# Refining an antibody against histone acetyltransferase HPA2

The starting design was an antibody Fv modelled against the bacterial histone acetyltransferase HPA2, lying across a surface of strands, loops and helix. All structures here were predicted, and every outcome came from a computed assessment of the interface, not a measurement.

Target sequence: MEIKPDDLSDQRVVALLEEHIDDMYRASPPESVHTLDLSALRSSDVSFWVLWQNETPVGCVALQEHENTWAEIKSMRSSNGHRGKGIGKQLLDYVLLVAKQRNYQYLRLETGCEDFFKPAREIYRRYGFVQRSPFADYADDPNSVFMEKAINPSFGEN

Starting design: VH: EVQLVESGGGLVQPGGSLRLSCAASGFTFSDYRMTWVRQAPGKGLEWVSYIYKSGSTTYYADSVKGRFTISRDNSKNTLYLQMNSLRAEDTAVYYCARSKGPGPLGAYDVWGQGTLVTVSS VL: DIQMTQSPSSLSASVGDRVTITCQASQDVLEFLNWYQQKPGKAPKLLIYDASILHTGVPSRFSGSGSGTDFTFTISSLQPEDIATYYCQQGGGFPGTFGQGTKVEIK

Computed backbone of the complex, before any changes:
């Protein structure tokens, strides 16, 4: 399996993203769905990658830069039938390498509090993400959990 | 039409100063990271300097550090390069370029036509 | 600083030939390697970004591959309008750096 950057022109990738969007709306109220659309994924602040198994996209992830000092993980997806645990791990490991190379101070994310999102919350906790208050333009939402991980923490700063 | 237009090049004596400008149009200038790249006559491309969208973060090549200052005015859609203590080795065509993506990883997807700086006694 | 070593420095080929240019980084740059074409008297033009993604409007005969430290740029069938100097550029770390360039000529 191989992670590659993607420009969102491949219909197989678009199908994976549409599946992700459908799952989000099944799992959360519409007002709590914060998935980036294709236009937003193409913006100059967003990096997008696909994990390929031969010619099949089996997962994807986006990273949205904020204030050049931190980034938000978006559109993290493993395909349905999530065979061989570790697609989410491979994508998250890669995003951490990118964050370190870009010298970000934090990675942050929003995910759901519903049972559907429990596996994601558990992997983020295992990676050292901790719960926090909403960031950027997010408001408090009983259906959302906000998390962050320090990548390049400053000495003694609060 | 997305466009970058450099100006301010010319002939200058060693030790002199010049200020280059790059006028941007056809896109939201404040959304993009900007870079100066130079090319000496008959030579390859050399990265010179980078500035973040807000102007808060800058980087310089070692060959120009302490002598050149990159800046931007987002209200005027203009990028600047102040060049002080000029040397013969600074003779080049200077291009401004727009970075496509975040961090140092952005490709330069839009280039100006360049402005010639000649440093000669 | 990340040094970029580009090979060859020049080449001559016939119309229709496959042309290959390589670029080696002194440090791992992940996929963050870009390719440019520059014709005499003109500004450089982005062809490929992030090692393998073809920039909008660029002909499909151009391609790129590689990751980490070793990268390859290919013209599958050289055309007369492809006479130019080609540069790789790494975006993996500051300061940004370019390869020395490869001059491509028609026999």
């Amino acid at each position: 399996m191989e992670i590659k950057p993607d420009d969102l022109s491949d219909q197989r990738v678009v199908a994976l993203l549409e599946e992700h969007i459908d799952d989000m709306y099944r799992a959360s109220p519409p007002e709590s769905v914060h998935t980036l659309d294709l236009s937003a994924l193409r913006s100059s602040d967003v990096s997008f990658w696909v994990l390929w198994q031969n010619e099949t996209p089996v997962g994807c992830v986006a990273l949205q830069e904020h204030e050049n000092t931190w980034a938000e993980i978006k559109s993290m997806r493993s395909s349905n039938g999530h065979r061989g645990k570790g697609i989410g791990k491979q994508l998250l490991d890669y995003v951490l390498l990118v964050a370190k190379q870009r010298n970000y101070q934090y990675l942050r994310l929003e995910t759901g509090c519903e049972d559907f999102f429990k596996p994601a919350r558990e992997i983020y906790r295992r990676y050292g993400f901790v719960q926090r208050s909403p960031f950027a333009d997010y408001a408090d939402d009983p259906n959302s959990v906000f998390m962050e991980k320090a990548i390049n923490p400053s000495f003694g700063e609060n | 039409e997305v466009q970058l237009v450099e100006s301010g090049g010319g002939l200058v004596q060693p030790g002199g100063s010049l200020r280059l400008s790059c006028a941007a149009s056809g896109f939201t200038f404040s959304d993009y990271r900007m870079t100066w790249v130079r090319q000496a006559p008959g030579k390859g491309l050399e990265w010179v300097s980078y500035i973040y969208k807000s102007g808060s973060t800058t980087y310089y090549a070692d060959s120009v550090k302490g002598r050149f200052t990159i800046s931007r005015d987002n209200s005027k859609n203009t990028l600047y390069l102040q060049m002080n203590s000029l040397r013969a080795e600074d003779t080049a065509v200077y291009y401004c370029a727009r970075s496509k993506g975040p961090g140092p990883l952005g490709a330069y997807d839009v280039w100006g036509q360049g402005t010639l700086v000649t440093v000669s006694s | 600083d990340i040094q970029m070593t580009q090979s060859p420095s020049s080449l001559s080929a016939s119309v229709g030939d496959r042309v290959t240019i390589t670029c080696q980084a002194s440090q791992d740059v992940l996929e963050f390697l870009n390719w440019y074409q520059q014709k005499p008297g003109k500004a450089p033009k982005l062809l490929i970004y992030d090692a393998s993604i073809l920039h909008t409007g660029v002909p499909s005969r151009f391609s790129g591959s590689g990751s980490g430290t070793d990268f390859t740029f290919t013209i599958s069938s050289l055309q007369p309008e492809d006479i130019a100097t080609y540069y790789c550029q790494q975006g993996g770390g500051f300061p940004g750096t370019f390869g020395q360039g490869t001059k491509v000529e028609i026999k």

Binder residues carry H: for the heavy chain or L: for the light chain, and target residues have no prefix. Numbering is sequential along each chain and follows no antibody scheme.

The heavy chain covered a polar, acidic patch. H:R33 formed salt bridges with D45 and E65, H:K53 also paired with D45, and H:Y52 and H:T57 engaged N68. On the light chain, L:L30 and L:F32 rested against V98 in a helix, while L:E31, L:D50 and L:I53 gathered around P5.

## Round 1: H:Y52, H:K53 and L:F32

The mutations were Y to Q at position H:52, K to R at position H:53 and F to L at position L:32, and the modelled interface deteriorated sharply. Originally H:Y52 had lain against E67 and N68, H:K53 had paired with D45, and L:F32 had covered V98. The variant could not be placed reliably, so its contacts were unknown, and this round could not single out a cause. The starting design remained the running best.

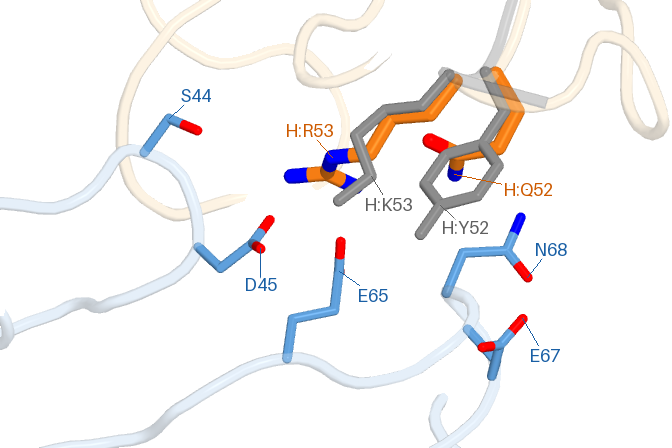
Y to Q at H:52 and K to R at H:53, overlaid on the earlier pose, with old side chains gray, new ones orange and target residues, including D45, E67 and N68, blue. Each close-up shows one of several predicted models, with close polar atoms joined by dashes; the discussion ignores those that don't recur across predictions.

## Round 2: H:T57

With T to S at position H:57, the modelled interface stayed much the same. Both side chains offered a hydroxyl from CDR-H2 and hydrogen-bonded to N68, suggesting that threonine's extra methyl contributed little. The mutation was not kept.

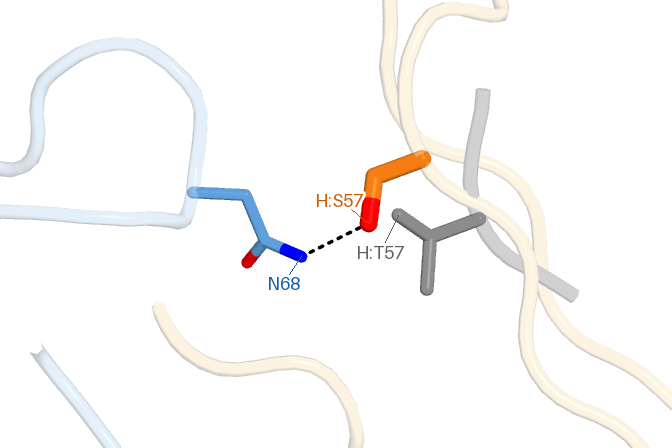
T to S at H:57, beside target N68.

## Round 3: L:D28

Changing D to P at position L:28 made little difference to the modelled interface, and aspartate stayed. This CDR-L1 position lost its backbone hydrogen bond to Q101, which proline only grazed, while L:F32 gained contact there. The hydrogen bonds from H:Y52 and H:T57 to N68 also disappeared, so none of these bonds seemed indispensable.

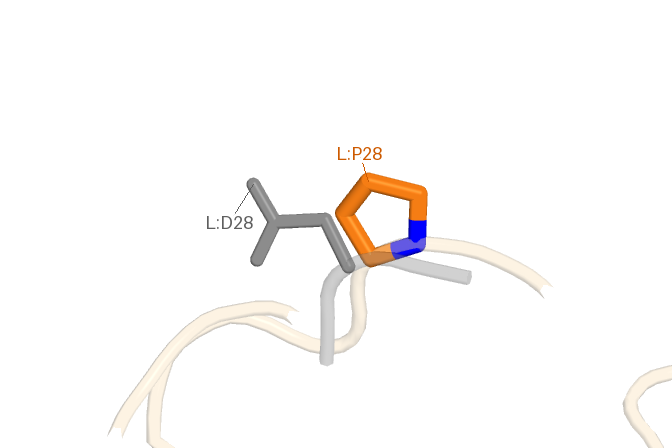
D to P at L:28, with no target residue near enough to draw.

## Round 4: L:F32

Made alone, F to L at position L:32 caused the modelled interface to deteriorate severely. Phenylalanine had rested on V98, whereas the leucine variant had no dependable placement. Leucine is hydrophobic too, so the ring's size or flat shape probably mattered. This rejected mutation was enough to account for round 1, leaving that round's heavy-chain mutations unjudged.

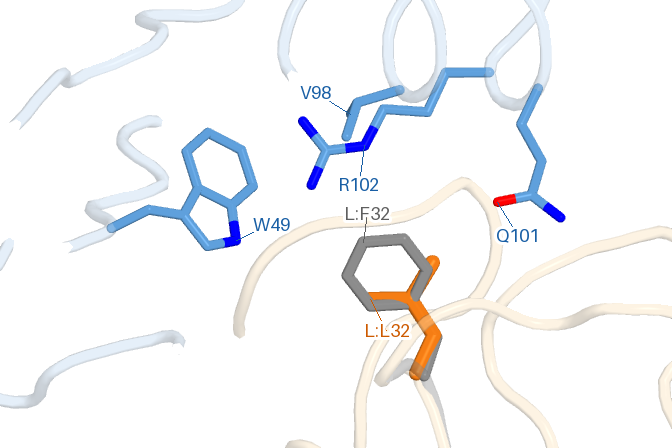
F to L at L:32, overlaid on the earlier pose near target W49, V98, Q101 and R102.

## Round 5: H:Y52

After Y to V at position H:52, the modelled interface deteriorated greatly, and tyrosine was retained. Tyrosine had spanned E67 and N68 in a target loop and hydrogen-bonded to the N68 backbone. The shorter valine met only N68, without that bond, and H:T57 lost its bond too. Since round 3 had tolerated losing those bonds, the missing ring and its reach to E67 were the likelier cause.

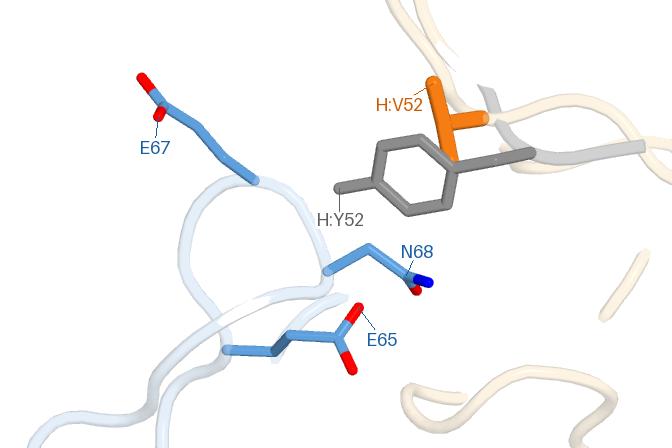
Y to V at H:52, with target E65, E67 and N68.

## Round 6: L:L30

The mutation L to R at position L:30 brought a steep deterioration in the modelled interface and was discarded. Leucine had nestled against V98 and Q101 on the helix, but arginine yielded no trustworthy pose. A long, charged side chain plausibly fitted poorly on this largely nonpolar surface.

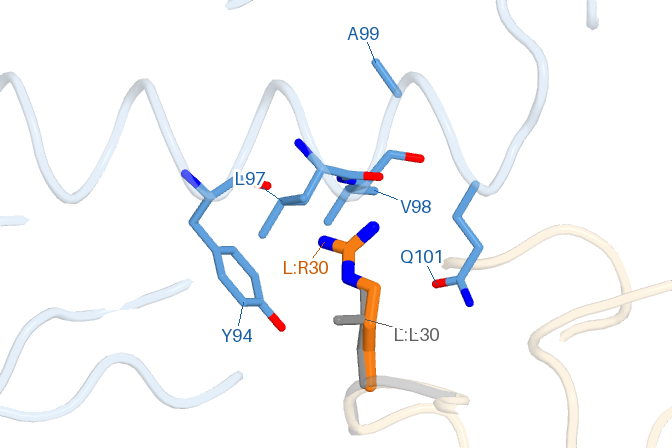
L to R at L:30, overlaid on the earlier pose near target Y94, L97, V98 and Q101.

## Round 7: L:F32

With F to H at position L:32, the modelled interface deteriorated markedly, so the running best stood. Histidine only brushed V98, Q101 and R102. Elsewhere H:P102 gained contact with S47, and the hydrogen bonds to N68 were lost. A smaller, more polar ring apparently could not replace phenylalanine against V98.

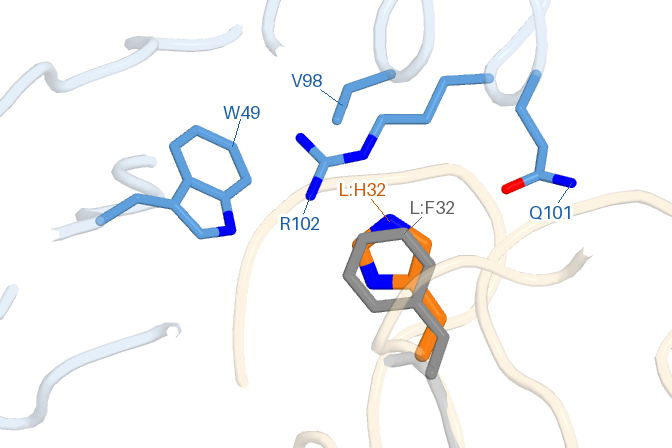
F to H at L:32, among target W49, V98, Q101 and R102.

## Round 8: L:F32

Next came F to W at position L:32, and the modelled interface deteriorated badly. Tryptophan kept V98 and added Y94 and Q101, but L:I53 lost D6 and the heavy chain lost its hydrogen bonds to N68. The bulkier ring may have shifted how the whole Fv sat. Taken with leucine and histidine, this suggested a site closely matched to phenylalanine, which stayed.

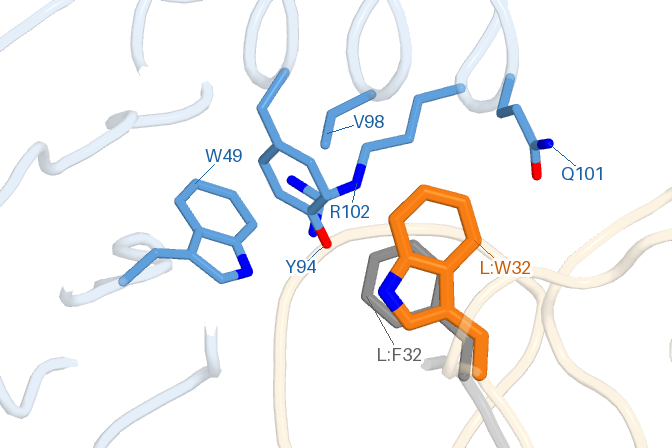
F to W at L:32, with target Y94, V98 and Q101.

## Round 9: H:L105, L:V29 and L:E31

The mutations were L to F at position H:105, V to I at position L:29 and E to Y at position L:31, and the modelled interface improved. H:105 had no lasting target contact in either form, and L:29 merely skimmed Q101 in both.

Glutamate at L:31 had lain against P5 and Y94, hydrogen-bonding to W49 and Y94. Tyrosine instead lay along K4 and P5 in the N-terminal strand, bonding to E2 and the I3 backbone. That made it the most plausible contributor, although no mutation was isolated. All three entered the running best.

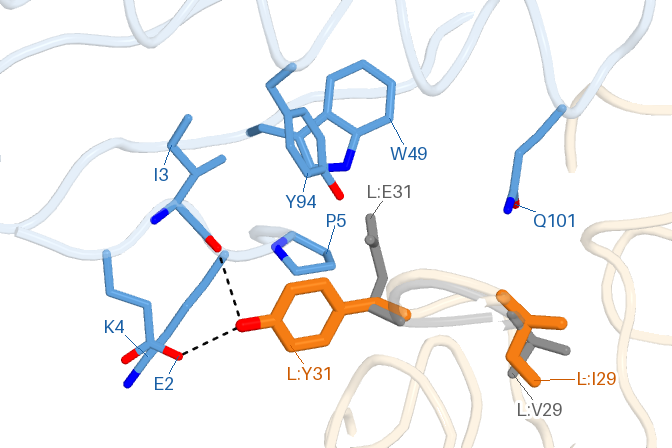
E to Y at L:31 and V to I at L:29, with target E2, I3, K4, P5, Y94 and Q101.

## Round 10: L:I53

Changing I to L at position L:53 improved the modelled interface and gave a new running best. Both residues reached from CDR-L2 to P5, D6 and D7, so the contacts did not explain the gain. Leucine branches farther from the backbone and may have settled more comfortably.

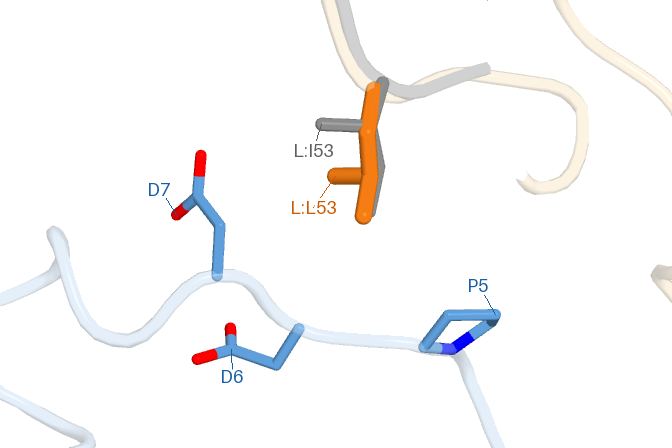
I to L at L:53, beside target P5, D6 and D7.

## Round 11: L:F94

After F to L at position L:94, the modelled interface was essentially unchanged, and phenylalanine stayed. In the running best, this CDR-L3 ring met F155 and E157 near the target's C terminus, whereas leucine made no persistent contact. Meanwhile, backbone hydrogen bonds returned from H:G103 to E65 and from L:D28 to Q101, and L:L30 regained V98. Either the C-terminal contact mattered little or these gains offset its loss.

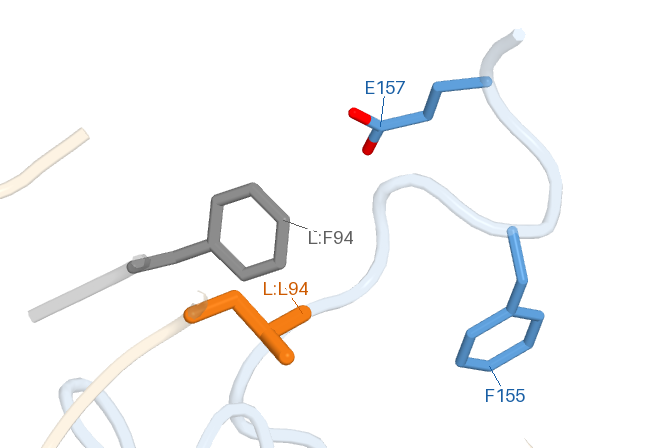
F to L at L:94, with target F155 and E157.

## Round 12: H:P104

With P to E at position H:104, the modelled interface deteriorated sharply, and the mutation was dropped. Proline in CDR-H3 had only grazed R102. Glutamate brushed R102 and N68 without forming a salt bridge, and the light chain even gained contacts with the helix. The contacts thus left the decline unexplained, though proline's rigidity may have supported the loop.

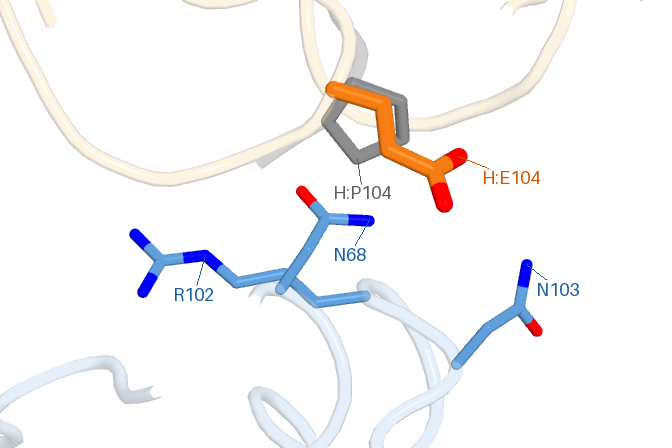
P to E at H:104, near target N68, R102 and N103.

## Round 13: H:G103

A large deterioration in the modelled interface followed G to E at position H:103, so glycine remained. It had touched E65 and R102 only lightly, whereas glutamate pressed against R102 and formed a salt bridge. However, H:Y50 lost a hydrogen bond to N68, and H:P102 lost contact with S44. The loop may have needed glycine's small size or backbone freedom more than an ion pair.

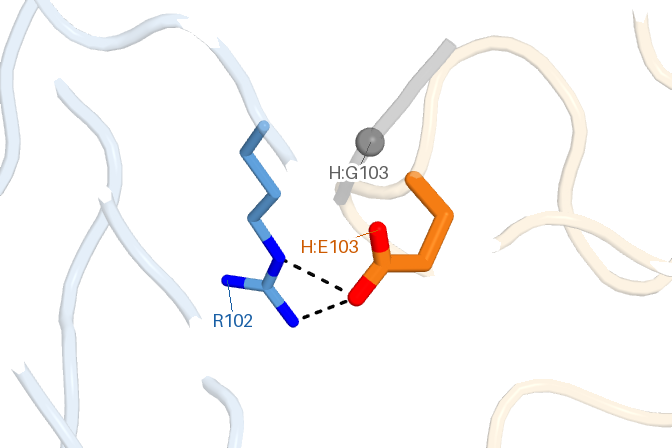
G to E at H:103, beside target R102.

## Round 14: L:Y31

The mutation Y to F at position L:31 left the modelled interface about level and was not adopted. Removing the hydroxyl removed the hydrogen bonds to E2 and I3, but the ring still covered I3, K4 and P5 and also met Y94. Neighbouring CDR-L1 residues gained helix contacts. The aromatic surface therefore seemed more important than the hydroxyl.

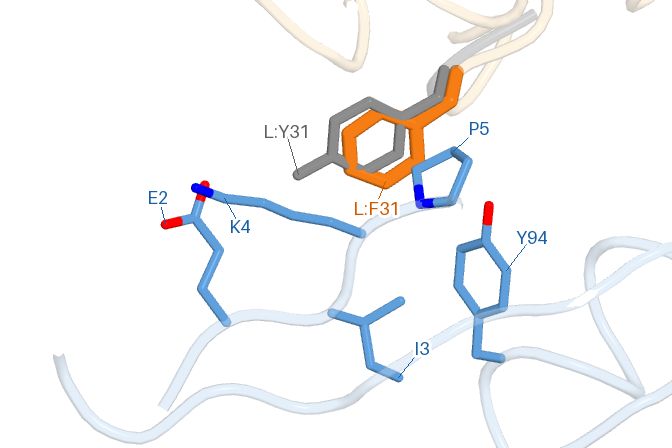
Y to F at L:31, with target E2, I3, K4, P5 and Y94.

## Round 15: L:D28

The modelled interface held steady with D to E at position L:28. Aspartate only skimmed Q101 in the running best, and glutamate made no sustained contact. As with proline earlier, the side chain here appeared to matter little, and aspartate was kept.

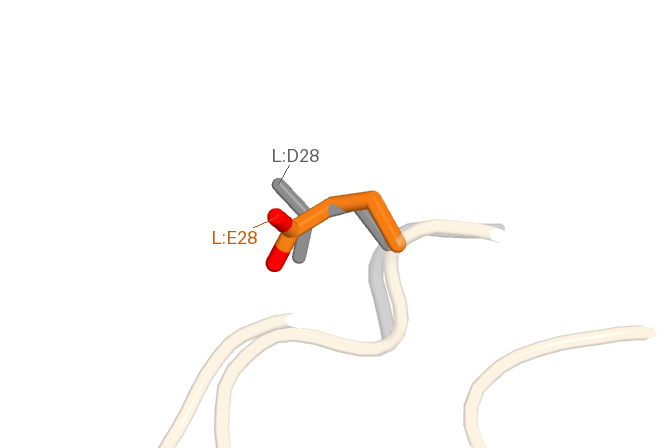
D to E at L:28, with no target residue within drawing range.

## Round 16: L:S52

With S to L at position L:52, the modelled interface improved, and the mutation was carried forward. Serine had made no stable contact, but leucine reached K4 and P5, probably extending the nonpolar cover over the lysine's hydrocarbon stem and the proline ring. H:P102 lost S44, while L:D28, L:L30 and L:F32 gained helix contacts. Those same gains had appeared without improvement in rounds 12 and 14, making leucine's own contacts the likelier explanation.

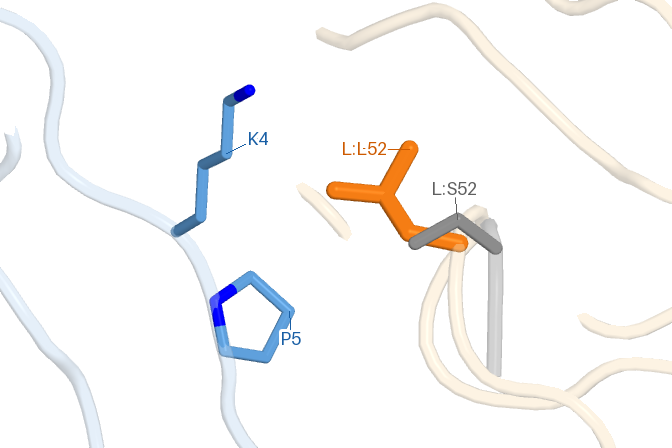
S to L at L:52, beside target K4 and P5.

## The final design and what the target favors

The best design overall came from round 16: VH: EVQLVESGGGLVQPGGSLRLSCAASGFTFSDYRMTWVRQAPGKGLEWVSYIYKSGSTTYYADSVKGRFTISRDNSKNTLYLQMNSLRAEDTAVYYCARSKGPGPFGAYDVWGQGTLVTVSS VL: DIQMTQSPSSLSASVGDRVTITCQASQDILYFLNWYQQKPGKAPKLLIYDALLLHTGVPSRFSGSGSGTDFTFTISSLQPEDIATYYCQQGGGFPGTFGQGTKVEIK

It carried L to F at H:105, V to I at L:29, E to Y at L:31, S to L at L:52 and I to L at L:53. Its modelled interface was confidently predicted and had improved greatly over the start.

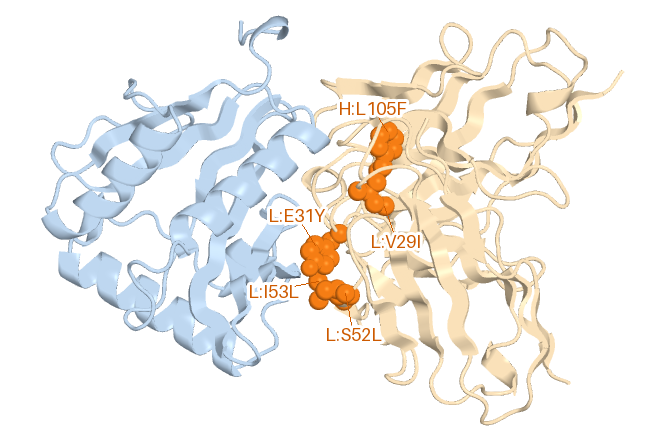
The final complex, with the target pale blue, the binder pale orange and side chains that differ from the start as orange spheres.

Along the target's N-terminal stretch from I3 to D7, the predictions favored hydrophobic coverage: tyrosine or phenylalanine at L:31, and leucine at L:52 and L:53. On the helix around V98, they favored keeping L:L30 and specifically phenylalanine at L:32. At the polar patch, they preferred the ring of H:Y52 against E67 and N68. H:R33 and H:K53 kept their salt bridges there, although neither was tested alone. Positions H:57, L:28 and L:94 tolerated the mutations tried.

The predictions argued against arginine at L:30, a smaller, larger or more polar side chain at L:32, shrinking H:52 to valine, and glutamate in place of H:G103 or H:P104. Extra contacts, even a salt bridge, did not by themselves improve the modelled interface.